Engineer: The target is beta-hydroxyacyl-ACP dehydratase from Nitrospira: MVHERVLSISHDHPSLAGHFPGYPVVPGVVLLNEVLDTLRRGSAVSPVVQGLPTVKFSSPLRPGEVVTIRVEEEGAGQATFSCRVDARLVASGTIEFMPGAMAHMERT

The starting antibody Fv, with heavy chain (HC) and light chain (LC) each numbered sequentially: VH: EVKLVESGEGLVKPGGSLKLSCAASGFTFSSYVMSWVRQTPEKRLDWVAYIMPGGGAAYYADTVKGRFTISRDNARNTLYLQMSSLKSEDTAMYYCTRLYVGLNTVYFDVWGTGTTVTVSS VL: DIVMTQSQKFMSTSVGDRVSVTCKASQNVYTNLAWYQQKSGQSPKVVIYSASTRFSGVPDRFTGSGSGTDFTLTISNVQSEDLAEYFCHQGDFRPFTFGGGTKLEIK

The predicted pose of the binder on its target:
Amino acid sequence: MVHERVLSISHDHPSLAGHFPGYPVVPGVVLLNEVLDTLRRGSAVSPVVQGLPTVKFSSPLRPGEVVTIRVEEEGAGQATFSCRVDARLVASGTIEFMPGAMAHMERT
Amino acid sequence: EVKLVESGEGLVKPGGSLKLSCAASGFTFSSYVMSWVRQTPEKRLDWVAYIMPGGGAAYYADTVKGRFTISRDNARNTLYLQMSSLKSEDTAMYYCTRLYVGLNTVYFDVWGTGTTVTVSS
Amino acid sequence: DIVMTQSQKFMSTSVGDRVSVTCKASQNVYTNLAWYQQKSGQSPKVVIYSASTRFSGVPDRFTGSGSGTDFTLTISNVQSEDLAEYFCHQGDFRPFTFGGGTKLEIK
Repeated sequence: MVHERVLSISHDHPSLAGHFPGYPVVPGVVLLNEVLDTLRRGSAVSPVVQGLPTVKFSSPLRPGEVVTIRVEEEGAGQATFSCRVDARLVASGTIEFMPGAMAHMERT
Repeated sequence: EVKLVESGEGLVKPGGSLKLSCAASGFTFSSYVMSWVRQTPEKRLDWVAYIMPGGGAAYYADTVKGRFTISRDNARNTLYLQMSSLKSEDTAMYYCTRLYVGLNTVYFDVWGTGTTVTVSS
Repeated sequence: DIVMTQSQKFMSTSVGDRVSVTCKASQNVYTNLAWYQQKSGQSPKVVIYSASTRFSGVPDRFTGSGSGTDFTLTISNVQSEDLAEYFCHQGDFRPFTFGGGTKLEIK
């Protein structure tokens, strides 16, 4: 299953305060939160993220740039993601998660 | 002052081809995601395709993938839609649109006047 | 695909009345919901975005409400120029999808 969203982070975003005056860059964690939200929004029952085994930032994301976030579920609680501005890769990696049905099961 | 004007209307037989153009003015064209949206005779609105500001990536509705190509010429402020293998269900008014992209909101904030494509035997 | 449903195809009202157009999404689209107005012979125009924010130049008698899956466009003090078809639209996931439309008739 593939989840694709397009979004832009404005120059007014609270996370940009103090982040490189004159060279505004969206913090990597802000972009990764949007990646995780794309997985959560695409799921009928909210998954529990267990980790990001691989994350690579290939170029900076600047405020106002339109980014395409693609999250592809591979099965067995694994997903891959990519973030692109036009043809330029910004970030990529993998997500480990507990699917929503399993995440809310009672533990023994 | 922001304007989008489509051209290239036509009556085409099934299997035929047609190219639509959209002239943009009143804004920095190269800074925006541009899109085509169509309205069927039954008044249903269908998103067709959009293209990123630099023209380096384009995305399509499944119903047109492989048959339609969206492109842009940023030097001429022009958006294009090349249509091939046309079917009767492609009959619609085709709108050139500008896409607003925010953090939690995506919508078509500017619409052209529309151009008619009719696919009929 | 996210299905956007407008259960009322046609609605009749009178000048001065209040009318509400509803839209339901097949999954949570949060507030990523827009409303478009299309008058006869014209292109659609956005009137509400982010579920409840009026687009520039839209009269304050137009209000949008809702979040998640259930959304409403309310027109207070309806005027004759509000005769139009109204469409909802979600921008949360590709493909972007529209409701089937609700045609508002003024008596």

Analyst: The structures and binding effects here come from a prediction model, so they are plausible estimates rather than measurements.

Engineer: The first candidate is HC V101->I. The valine, in CDR-H3, rests against the target's V6, L7 and V66. What happens?

Analyst: Predicted affinity rises, making this the reference, the design to beat. Isoleucine keeps those partners, and its extra carbon probably fills the hydrophobic patch better. LC F96 replaces HC V106 against target V6.

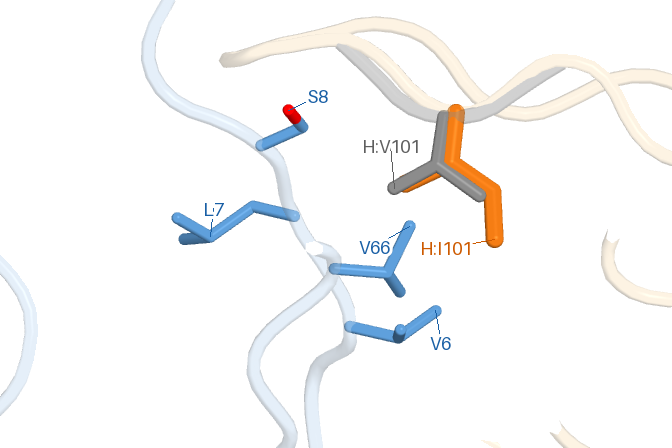
HC V101->I by target V6, L7 and V66, with the old side chain gray, the new one orange and target residues blue. Here and below, any dashes link polar atoms that lie close in one sampled model; the text goes by what most predictions agree on, which may be fewer bonds.

Engineer: Next is HC L103->E. The leucine touches target E34 and shares a backbone hydrogen bond with target S8.

Analyst: The calculation favors it, and the reference takes it on. Glutamate keeps the S8 bond, lies against target I9 and hydrogen-bonds to the backbone of target S10. This loop edge may suit a polar side chain better than leucine.

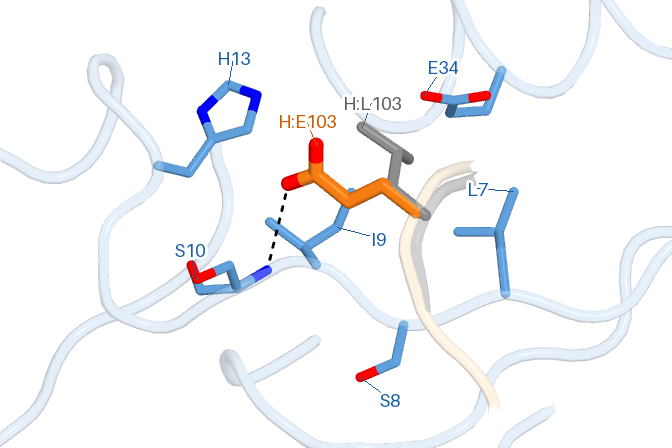
HC L103->E near target S8, I9, S10 and E34.

Engineer: What about HC G54->K in CDR-H2? The glycine's backbone hydrogen-bonds to target D86.

Analyst: Predicted affinity is about the same, so glycine stays. Lysine retains the bond and leans on D86 without forming a salt bridge. The backbone seems to do the work.

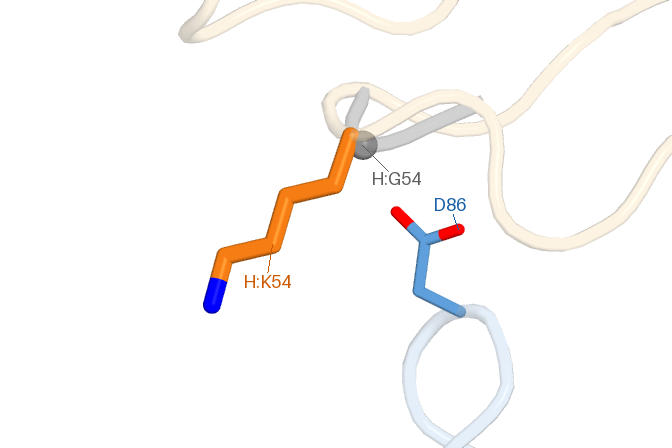
HC G54->K beside target D86.

Engineer: And HC Y59->K, where the ring sits against target T68?

Analyst: It is predicted to be harmless, but no improvement, and tyrosine remains. Lysine trades T68 for packing and a salt bridge with target E4, perhaps an even exchange.

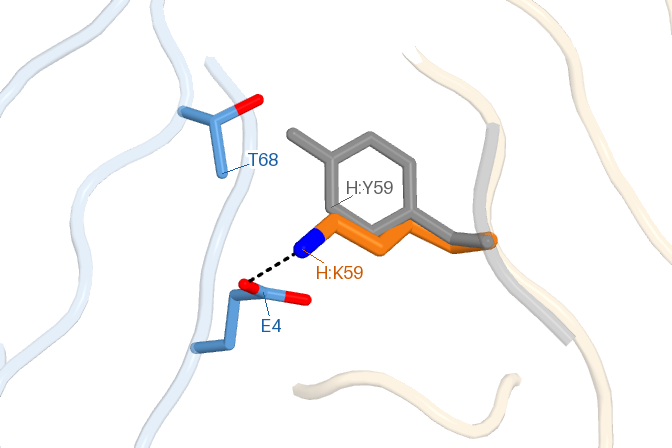
HC Y59->K with target E4 and T68.

Engineer: In CDR-L3 comes LC R94->Y. The arginine meets target E4 through packing, a salt bridge and a backbone hydrogen bond.

Analyst: Predicted affinity falls sharply, so the reference keeps arginine. Tyrosine preserves the packing and backbone bond but cannot pair charges with E4, the likely cause. LC D92 also loses its salt bridge to target R5. New contacts, HC Y50 on target V6 and a hydrogen bond from HC Y59 to target T68, apparently do not compensate.

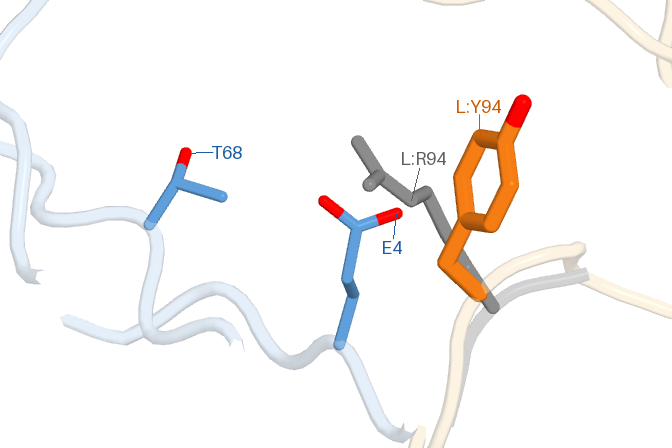
LC R94->Y with target E4 and T68.

Engineer: How does HC P53->Y fare? The proline only grazes target D86.

Analyst: The calculation has no real preference, and proline stays. Tyrosine lies against target V66 and hydrogen-bonds to its backbone, yet these additions bring no evident benefit.

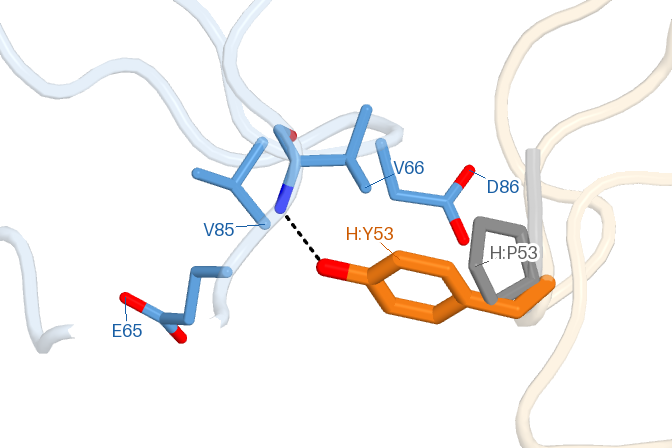
HC P53->Y near target V66 and D86.

Engineer: Now HC I101->L, replacing the isoleucine that covers target V6, L7 and V66.

Analyst: That is predicted to be very harmful, so isoleucine is retained. Leucine reaches V6 and V66 but loses L7, and the salt bridge from LC D92 to target R5 disappears. Shape probably matters: valine and isoleucine both branch at the beta carbon and reach L7, whereas leucine branches farther out.

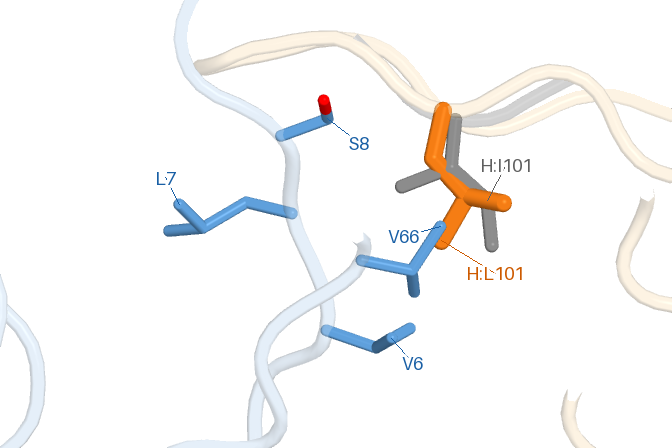
HC I101->L against target V6, L7 and V66.

Engineer: Consider HC Y50->E. This CDR-H2 tyrosine just brushes target V6.

Analyst: Predicted affinity is higher, and this becomes the reference. Glutamate makes no lasting target contact, so the effect looks indirect. HC Y59 now packs against target E4, and both it and LC R94 hydrogen-bond to target T68; removing the ring may let them settle. HC M52 leaves target V66, and LC D92 loses target R5, which suggests that bridge is dispensable.

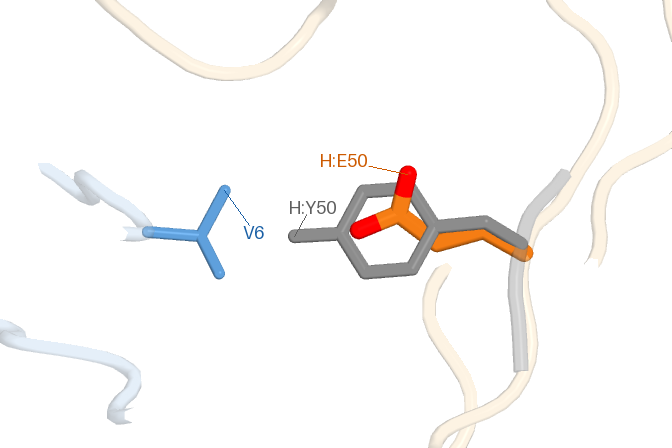
HC Y50->E near target V6.

Engineer: What of HC P53->A, at the proline that skims target D86?

Analyst: Predicted affinity holds level, and the reference stands. Alanine is just as marginal against D86, so proline's rigid ring appears unnecessary.

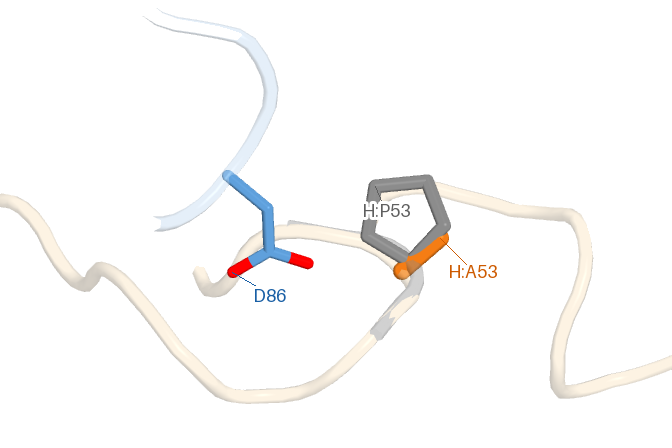
HC P53->A near target D86.

Engineer: HC M52->G removes a side chain that presses on target D86. The result?

Analyst: It is predicted to be harmless, though it is not adopted. Glycine hardly reaches D86, HC N104 loses its hydrogen bond to target R41, and LC R94 packs less against target E4. Methionine's packing seems to contribute little.

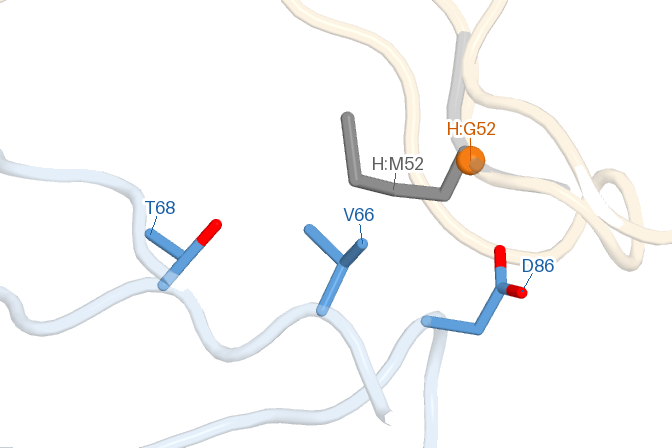
HC M52->G with target V66, T68 and D86.

Engineer: Then HC N104->L, at the asparagine that hydrogen-bonds to target R41?

Analyst: Predicted affinity is essentially unchanged, and asparagine stays. Leucine finds no stable partner on the target, so the hydrogen bond is probably worth little.

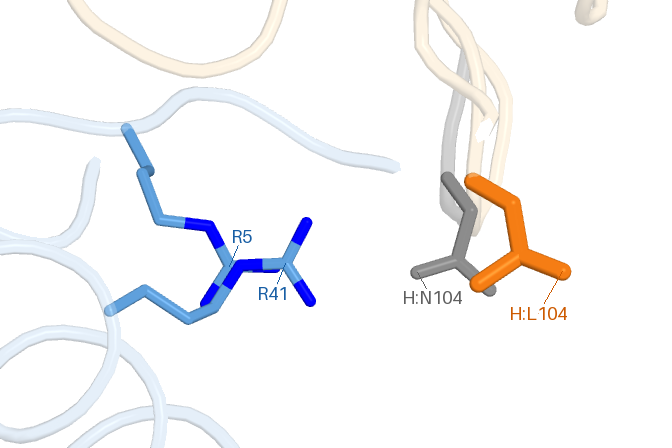
HC N104->L near target R5 and R41.

Engineer: How about HC M52->S, again at the methionine against target D86?

Analyst: The calculation neither favors nor disfavors it, so methionine remains. Serine touches D86 and hydrogen-bonds to it, but HC A57 loses its backbone bond there, and HC N104 lets go of target R41. One bond to D86 may simply replace another.

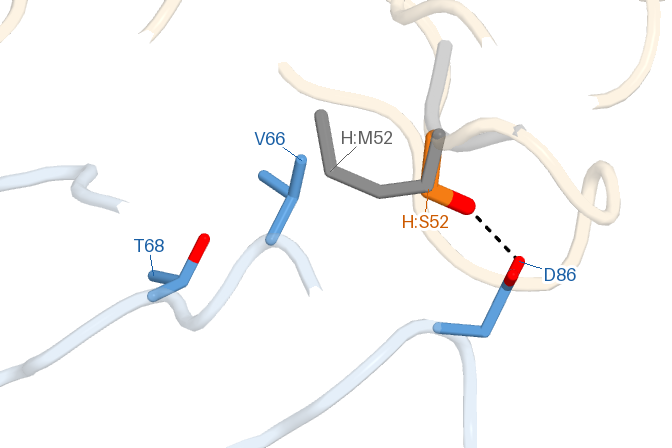
HC M52->S with target V66, T68 and D86.

Engineer: Take HC E103->Q. In the current reference, glutamate has the backbone bond to target S8 and rests on target I9.

Analyst: Predicted affinity is similar, and glutamate is kept. Glutamine preserves both contacts and adds a hydrogen bond to target E34. The negative charge therefore seems optional.

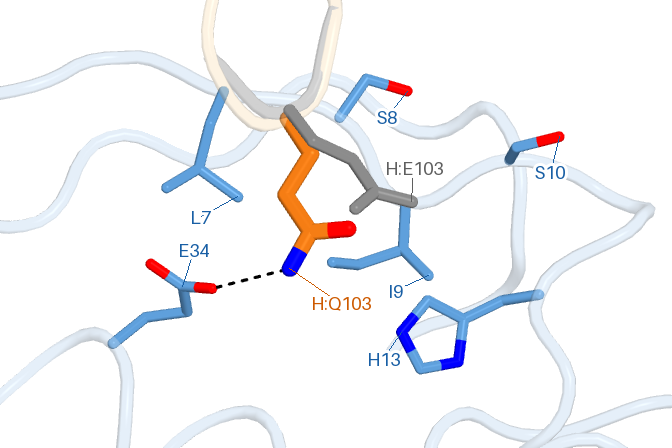
HC E103->Q near target S8, I9 and E34.

Engineer: What does HC G54->E do to the glycine's backbone bond with target D86?

Analyst: The substitution is predicted to be harmless, with no gain to carry forward. The bond survives and glutamate lies against D86 despite their like charges, while HC N104 loses target R41. Tolerance of either charge again points to a backbone role.

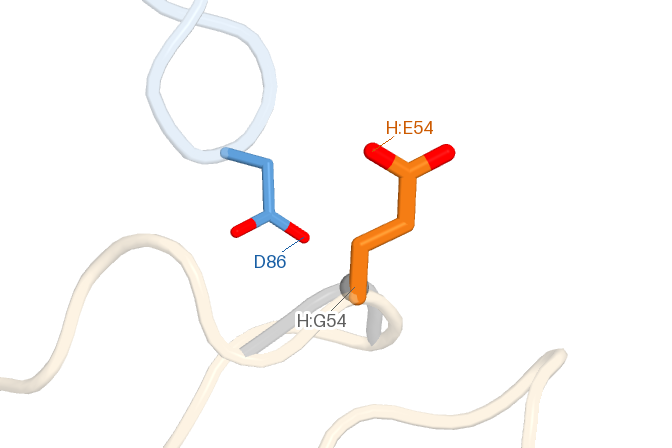
HC G54->E beside target D86.

Engineer: In CDR-L1 there is LC Y30->R. The tyrosine leans on target R41.

Analyst: Predicted affinity scarcely moves, so tyrosine stays. Arginine still packs against R41 and forms a salt bridge with target D37, but sits near the positive charges of target R5 and R41. Attraction and repulsion may cancel. Neighbors shift too: LC Q27 bonds to the R41 backbone as HC N104 releases that residue, LC D92 regains R5, and LC F93 trades target E4 for T38.

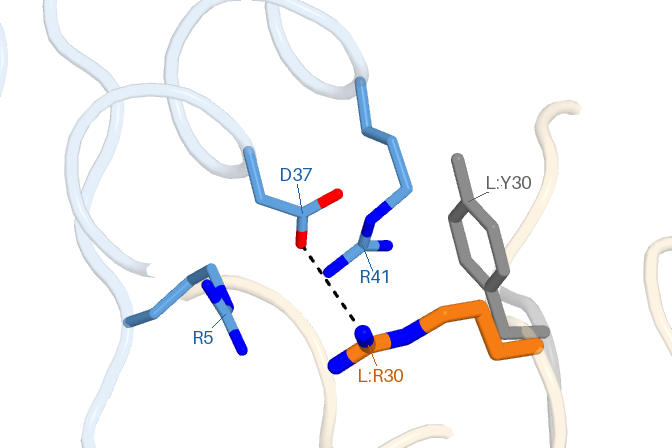
LC Y30->R among target R5, D37 and R41.

Engineer: And HC E103->N, shortening the residue that bonds to target S8 and touches target I9?

Analyst: The calculation rates it about equal, leaving the reference as it is. Asparagine keeps the S8 backbone bond but gives up I9. All the polar residues tried here fare alike, so polarity likely matters more than reach.

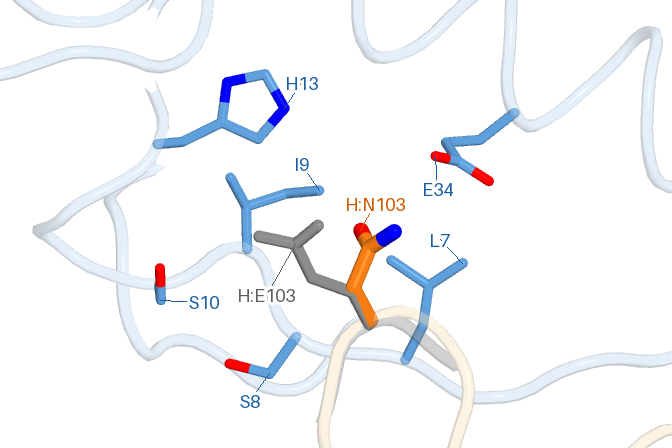
HC E103->N near target S8 and I9.

Engineer: Which design is best overall?

Analyst: The one with HC Y50->E + HC V101->I + HC L103->E. Its predicted affinity is far higher than at the start, and its modelled interface is confident. Its sequence is: VH: EVKLVESGEGLVKPGGSLKLSCAASGFTFSSYVMSWVRQTPEKRLDWVAEIMPGGGAAYYADTVKGRFTISRDNARNTLYLQMSSLKSEDTAMYYCTRLYIGENTVYFDVWGTGTTVTVSS VL: DIVMTQSQKFMSTSVGDRVSVTCKASQNVYTNLAWYQQKSGQSPKVVIYSASTRFSGVPDRFTGSGSGTDFTLTISNVQSEDLAEYFCHQGDFRPFTFGGGTKLEIK

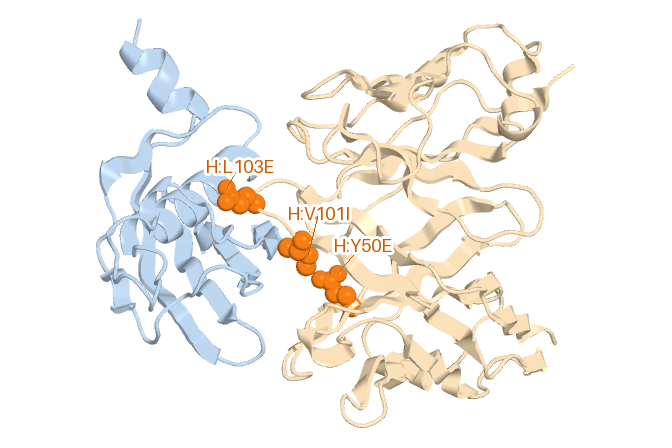
The final complex, target pale blue and binder pale orange, with side chains that differ from the start as orange spheres.

Engineer: So what does this target want from a binder?

Analyst: The predictions favor a beta-branched hydrophobic residue, preferably isoleucine, at HC 101 against target V6, L7 and V66, and arginine at LC 94 to pair with target E4. They also favor a polar side chain at HC 103 and glutamate over tyrosine at HC 50.

Backbone hydrogen bonds frame the modelled site, from HC 102 and 103 to target S8 and from HC 54 through 57 to target D86. LC F93 covers target H3 through R5, R41 and G42, though no candidate tests its importance.

HC 52, 53, 54, 59 and 104 and LC 30 tolerate the substitutions tried, and extra contacts there bring no predicted gain. The choices to avoid, both strongly disfavored by the calculation, are leucine at HC 101 and tyrosine at LC 94.